# Editing a minibinder against a cyclovirus Rep endonuclease domain

A leucine on one of the target's helices stood out at this site, with three leucines of the starting binder gathered around it. The target was the endonuclease domain of the replication-associated protein (Rep) from Human associated cyclovirus 1, a CRESS-DNA virus.

Target sequence: NSTVRRFCFTWNNYTELNYALCQEFIKKYCKYGIVGKELAPTTNTPHLQGFCNLQKPMRFSTIKKRLDNGIHIEKSMGSDTQNQTYCSKSGEFFEAGDP

Starting minibinder, 90 residues: MARNLRPLSPREVRALERRFIREMRRAWRQKRRRYRRLLAAGRRREAAAYLHAVMRELAEAGARAVRENMPEQDREPVLSRLARFLMEVD

Structure prediction before any mutation:
Amino acid sequence: NSTVRRFCFTWNNYTELNYALCQEFIKKYCKYGIVGKELAPTTNTPHLQGFCNLQKPMRFSTIKKRLDNGIHIEKSMGSDTQNQTYCSKSGEFFEAGDP
Amino acid sequence: MARNLRPLSPREVRALERRFIREMRRAWRQKRRRYRRLLAAGRRREAAAYLHAVMRELAEAGARAVRENMPEQDREPVLSRLARFLMEVD
């Protein structure tokens, strides 16, 4: 069960409480984080697109427990700025911390 | 309770927050028993699947309760509080 410090995630068919949960996670655990509301380009499925730069590494299983076991998580290779741009593209997003 | 479309007072918001947290905590306590039994039996995959289903159920119910009882402008503090609860269940 590997750990990660910087990751991206996608959460399909979210509720407003799921969005609030991402915001609370970012505020509590991240040096920098952002989560945006988006629609999938081909299916129009609502999803959250997020990026977290954690204060301390966290196991993938722990991230899923605190957010949702069904989210798609990947270790991030992009800069904080690249992820900021990517996750804010819809104009409706939450971010906190210093990139 | 679709009684009004007007903003809620701070007192009304706090009352709904307390009610929704109480309801969510009660629902979790009922589900937690089965989750704990599965863990104690060493059935870790089943426990994880059960917890996932419960968390989705609680989040959907909480979001619905907020949506049905509160105008959009008053929802954020209650959503934040419920989110903190969900993030920390064990």

That leucine was target Leu17, met by Leu79, Leu82 and Leu86 on binder helix 3. The same helix reached target Leu21, Phe25 and Tyr29, while binder helix 2 engaged target Thr15, Asp68 and Asn69.

Each mutant was made from the best binder so far, the incumbent, and compared with it. All structures and outcomes here are model predictions, untested by experiment.

## 1. I21L, S80A and M87V

With I21L, S80A and M87V, predicted binding stayed about where it was. Binder position 21 made no steady contact either way, and Ala80 gave up serine's hydrogen bond to target Glu24. Binder Val87 kept methionine's contacts with target Leu21 and Phe25, lost Glu24 and Tyr29, and added a backbone hydrogen bond to Arg66. The starting design remained the incumbent.

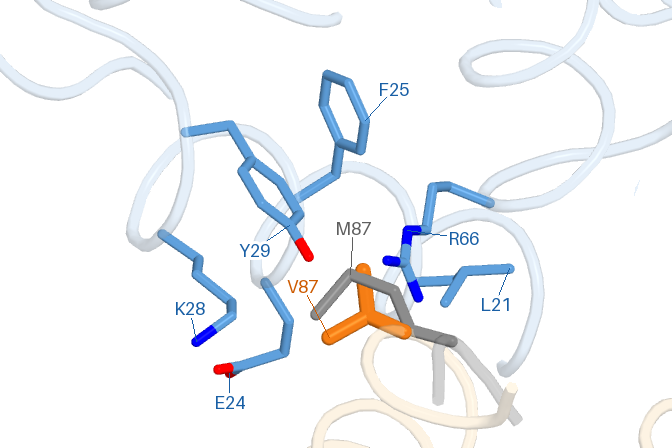
M87V beside target Leu21, Phe25, Tyr29 and Arg66, with the old side chain gray, the new one orange and target residues blue. These views use one predicted model apiece and draw its polar contacts as dashes; the text goes by what most predictions agree on, which may be fewer bonds.

## 2. S80K, M87Y and V89W

The predicted affinity of the S80K, M87Y, V89W mutant came out far behind the incumbent's. The binder docked differently, with Lys80 leaving target Glu24 for Leu21 and the backbone of Lys65 and Leu67. Neither new aromatic residue held a steady contact, so the hydrophobic packing at binder position 87 was gone. No single edit could be blamed.

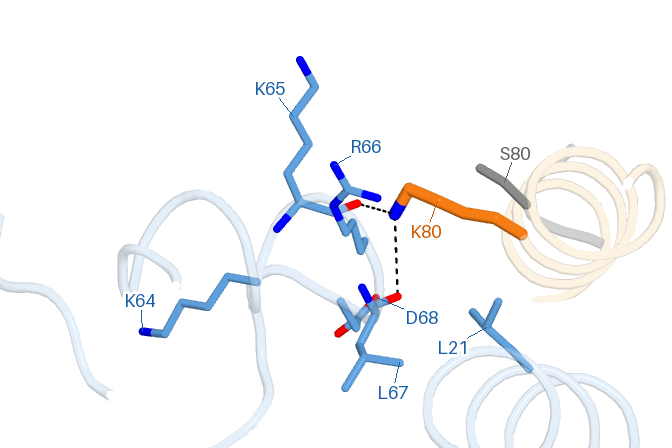
S80K near target Leu21, Lys65 and Leu67, with the old binder overlaid on the new pose.

## 3. E88H

Grafting E88H onto the incumbent left its modelled grip essentially unchanged. The salt bridge from binder Glu88 to target Lys28 became a hydrogen bond and packing with the same lysine, suggesting that a negative charge was optional here.

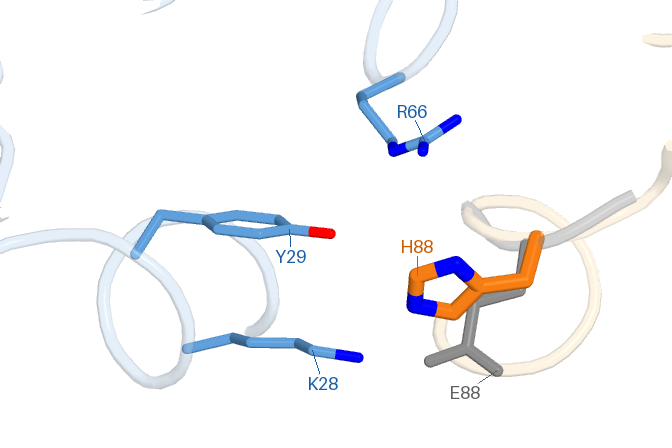
E88H with target Lys28, Tyr29 and Arg66.

## 4. S80I

With S80I alone, predicted binding fell sharply. Isoleucine could not replace serine's hydrogen bond to target Glu24 and only grazed that residue and Ala20. Farther along the binder, Met87 lost target Tyr29 and Glu88 lost its salt bridge to target Lys28. Since alanine had been tolerated in the first mutant, branched bulk seemed a likelier cause than the missing hydroxyl.

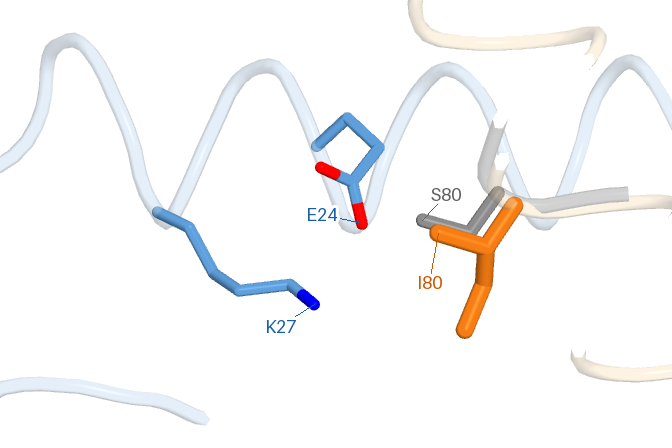
S80I with target Glu24 and Lys27.

## 5. R84K

The computed affinity of the R84K mutant came out about even with the incumbent's. Lysine lay against target Glu24 as arginine had, preserving a long, positive side chain beside an acidic one.

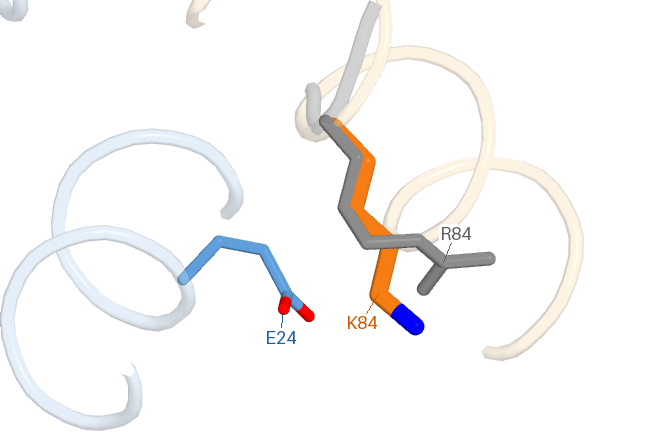
R84K beside target Glu24.

## 6. A59M

Adding A59M improved the binder's predicted grip, and this mutant became the incumbent. On binder helix 2, Ala59 had only brushed target Thr15, Leu17 and Asn18, whereas methionine reached target Trp11. Its longer, flexible, nonpolar side chain plausibly filled space that alanine left open.

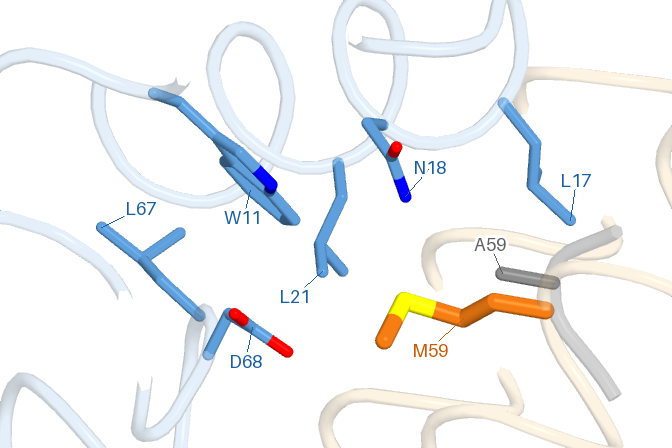
A59M among target Trp11, Leu17, Asn18 and Leu21.

## 7. M59E, L79V and S80A

When M59E, L79V and S80A were made together, predicted binding dropped steeply. The binder moved to another surface, where its Glu59 bonded with target Tyr86 and Lys89 but sat near the like charge of Glu38. Binder position 79 exchanged target Glu16 and Leu17 for Pro41 and Thr42. Charging one hydrophobic contact and shortening another may have undermined the original pose, though the edits were not separated.

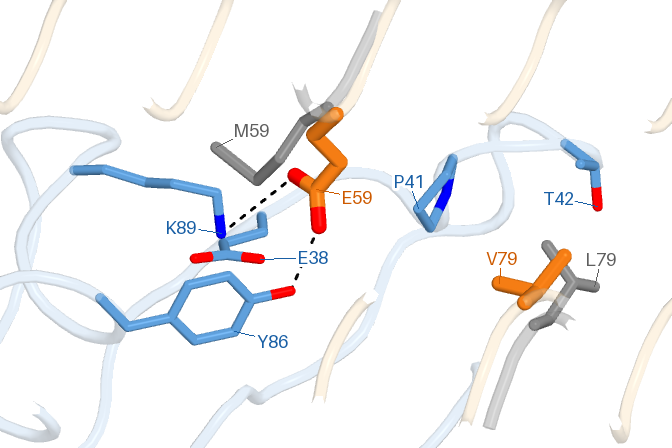
M59E and L79V near target Glu38, Pro41, Thr42, Tyr86 and Lys89, with the old binder overlaid on the new pose.

## 8. R45A, A48S and S80A

The R45A, A48S, S80A mutant came out roughly level with the incumbent in predicted affinity. Binder positions 45 and 48 had no lasting target contact before or after, and Ala80 again gave up the hydrogen bond to target Glu24. Binder Met59 switched from target Trp11 to Leu21, so that particular tryptophan contact appeared dispensable.

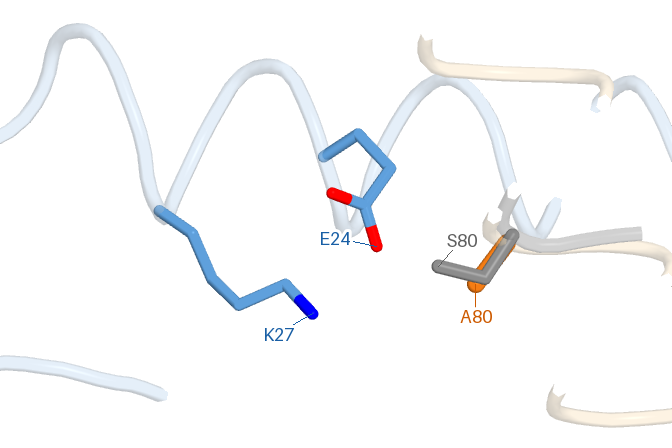
S80A with target Glu24 and Lys27.

## 9. H52Q, S80N and A83I

Grafting on H52Q, S80N and A83I greatly loosened the modelled grip. In the incumbent, His52 had rested on target Lys65 and Asn69, Ser80 had bonded to target Glu24, and Ala83 had nestled against target Ala20, Leu21 and Glu24. The mutant could not be placed reliably, so crowding along helix 3 was only a guess.

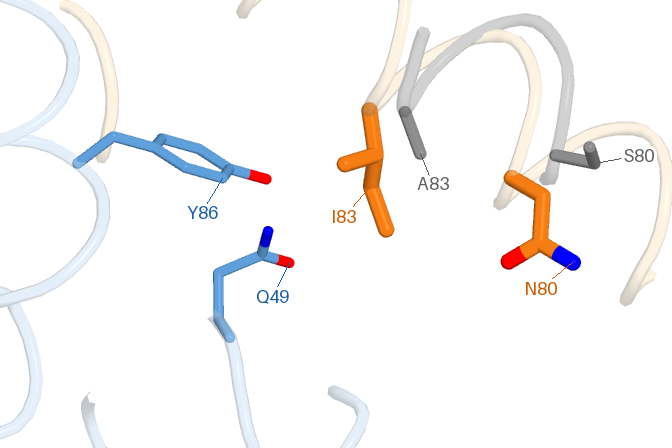
A83I and S80N with target Gln49 and Tyr86, the old binder overlaid on the new pose.

## 10. H52Q, M55K and S80A

With H52Q, M55K and S80A, predicted binding went up, and all three edits were carried forward. Binder Gln52 kept histidine's contact with target Asn69 and added a hydrogen bond to its backbone. Binder Lys55 bonded to the backbone of target Lys65, where methionine had made no steady contact. Ala80 lost the bond to target Glu24, while binder Met59 moved from target Trp11 to Leu17 and Leu21.

Backbone groups near a helix end often have unmet hydrogen-bonding capacity, which could explain why long polar side chains suited this spot. The credit, however, belonged to the combination.

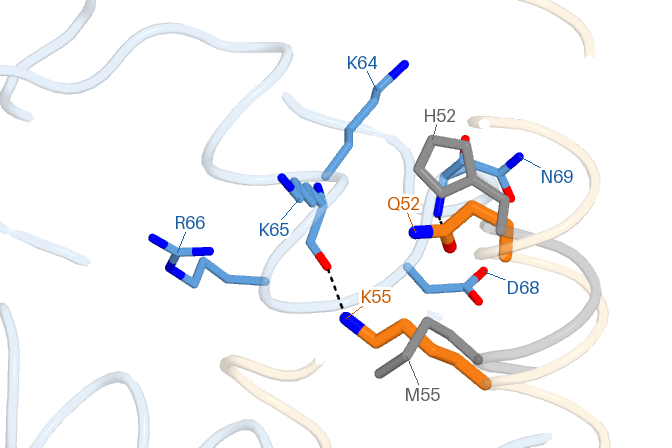
H52Q and M55K with target Lys65, Asp68 and Asn69.

## 11. M87L

The predicted affinity of the M87L mutant came out slightly ahead, making it the incumbent. Leucine retained methionine's contacts with target Leu21, Glu24, Phe25, Lys28, Tyr29 and Arg66, and added a backbone hydrogen bond to Arg66. Binder Gln52 also gained a hydrogen bond to target Asp68. A less flexible side chain covering the same patch might account for the small gain.

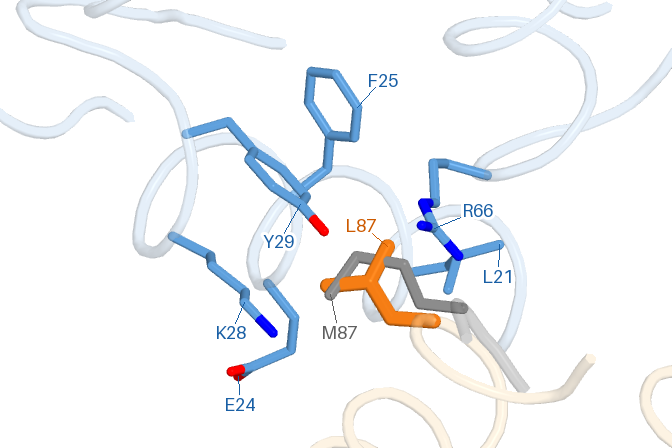
M87L against target Leu21, Phe25, Tyr29 and Arg66.

## 12. Q52T

Introducing Q52T left the computed grip much the same. The shorter threonine still touched target Asn69 but lost glutamine's hydrogen bonds to Asp68 and the Asn69 backbone. A new salt bridge between binder Arg75 and target Glu16 may have compensated, or those bonds may have mattered little.

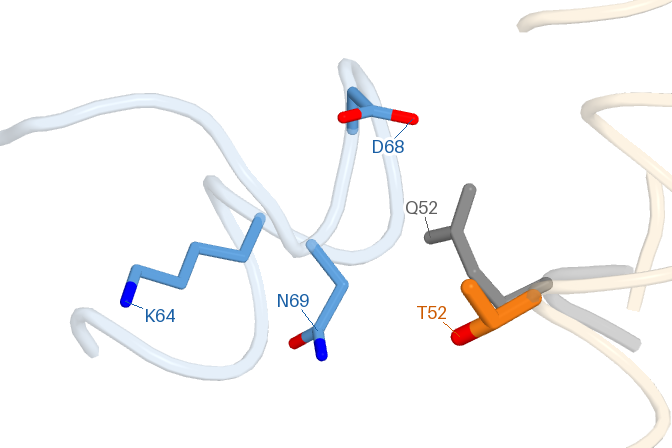
Q52T with target Lys64, Asp68 and Asn69.

## 13. A83F

With A83F in the binder, predicted binding went down. Phenylalanine kept alanine's contacts with target Ala20 and Leu21 and traded Glu24 for Leu17. Over on helix 2, binder Gln52 lost its hydrogen bonds to target Asp68 and Asn69, and binder Arg56 lost its salt bridge to Asp68. Although other contacts formed, the ring probably pushed the binder out of its close fit.

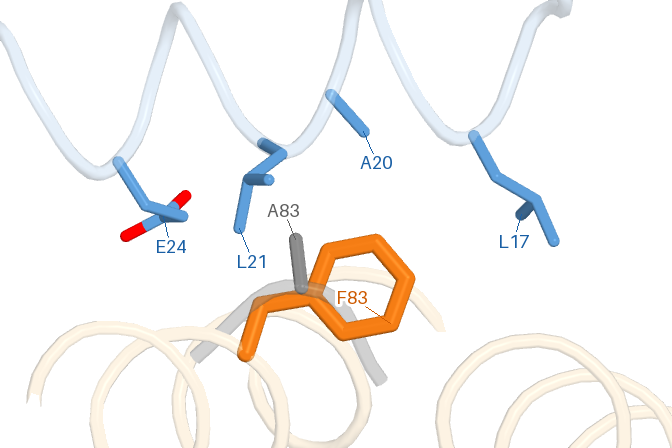
A83F among target Leu17, Ala20, Leu21 and Glu24.

## 14. M59A

The modelled affinity of the M59A reversion came out about even, and Met59 stayed. Methionine had packed against target Leu17, while alanine merely skimmed Thr15, Leu17 and Asn18. Methionine's earlier benefit apparently depended on context, perhaps fading once helix 2 had other attachments.

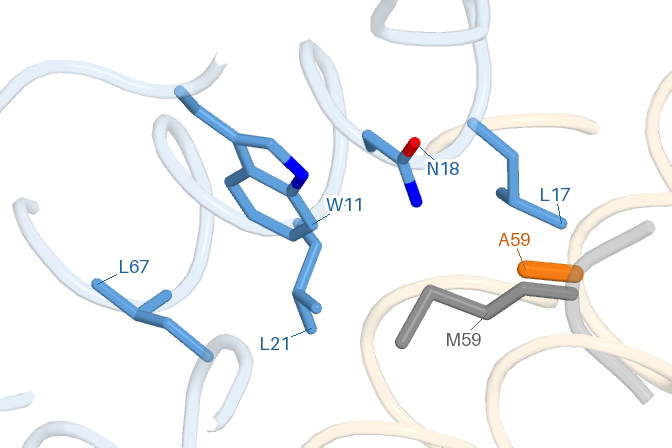
M59A with target Trp11, Leu17, Asn18 and Leu21.

## 15. E88Q

Grafting E88Q onto the incumbent made no clear difference to its predicted grip. Glutamine exchanged the salt bridge with target Lys28 for a hydrogen bond to Tyr29, again suggesting that a neutral polar residue could serve.

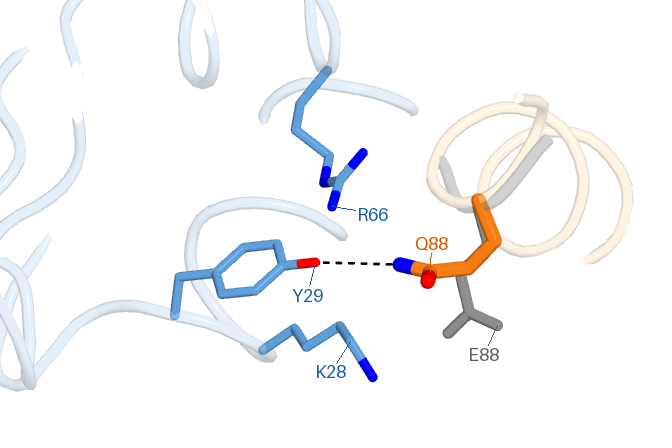
E88Q near target Lys28, Tyr29 and Arg66.

## 16. A63Y, A80S and E88D

With A63Y, A80S and E88D, predicted binding stayed roughly put, and the edits were not kept. Binder Tyr63 extended alanine's contact with target Thr15 to Glu16 and Leu17, and Ser80 restored the hydrogen bond to target Glu24. Binder Asp88 kept the salt bridge to target Lys28 and also bonded to Tyr29. The contacts did not explain the lack of gain.

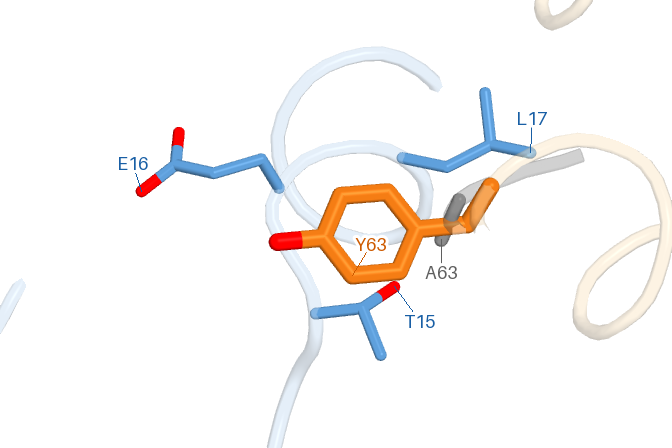
A63Y beside target Thr15, Glu16 and Leu17.

## The final design and what the target favored

The best design was mutant 11, carrying H52Q, M55K, A59M, S80A and M87L. It was predicted to bind far better than the start, with a confidently modelled interface.

Final sequence: MARNLRPLSPREVRALERRFIREMRRAWRQKRRRYRRLLAAGRRREAAAYLQAVKRELMEAGARAVRENMPEQDREPVLARLARFLLEVD

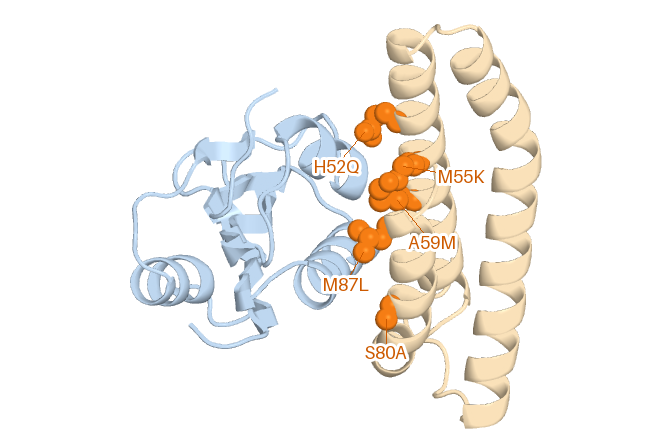
The final complex, with the target pale blue, the binder pale orange and side chains that differ from the start as orange spheres.

The predictions favored a hydrophobic face on binder helix 3, with Leu79, Leu82 and Leu86 around target Leu17, though none was tested alone. At binder position 87, leucine slightly outdid methionine against target Leu21, Phe25 and Tyr29. Small side chains suited the positions facing target Ala20 and Glu24: alanine or serine at 80, and alanine at 83.

On binder helix 2, the favored arrangement was polar: glutamine or threonine at 52, Lys55 reaching the target backbone, and Arg56 paired with target Asp68. Binder position 59 ultimately accepted methionine or alanine, and 88 accepted several polar residues.

The predictions argued most directly against bulk at binder positions 80 and 83. Glutamate at 59, valine at 79 and tyrosine at 87 also deserved caution, although each appeared only in a combination that displaced the binder.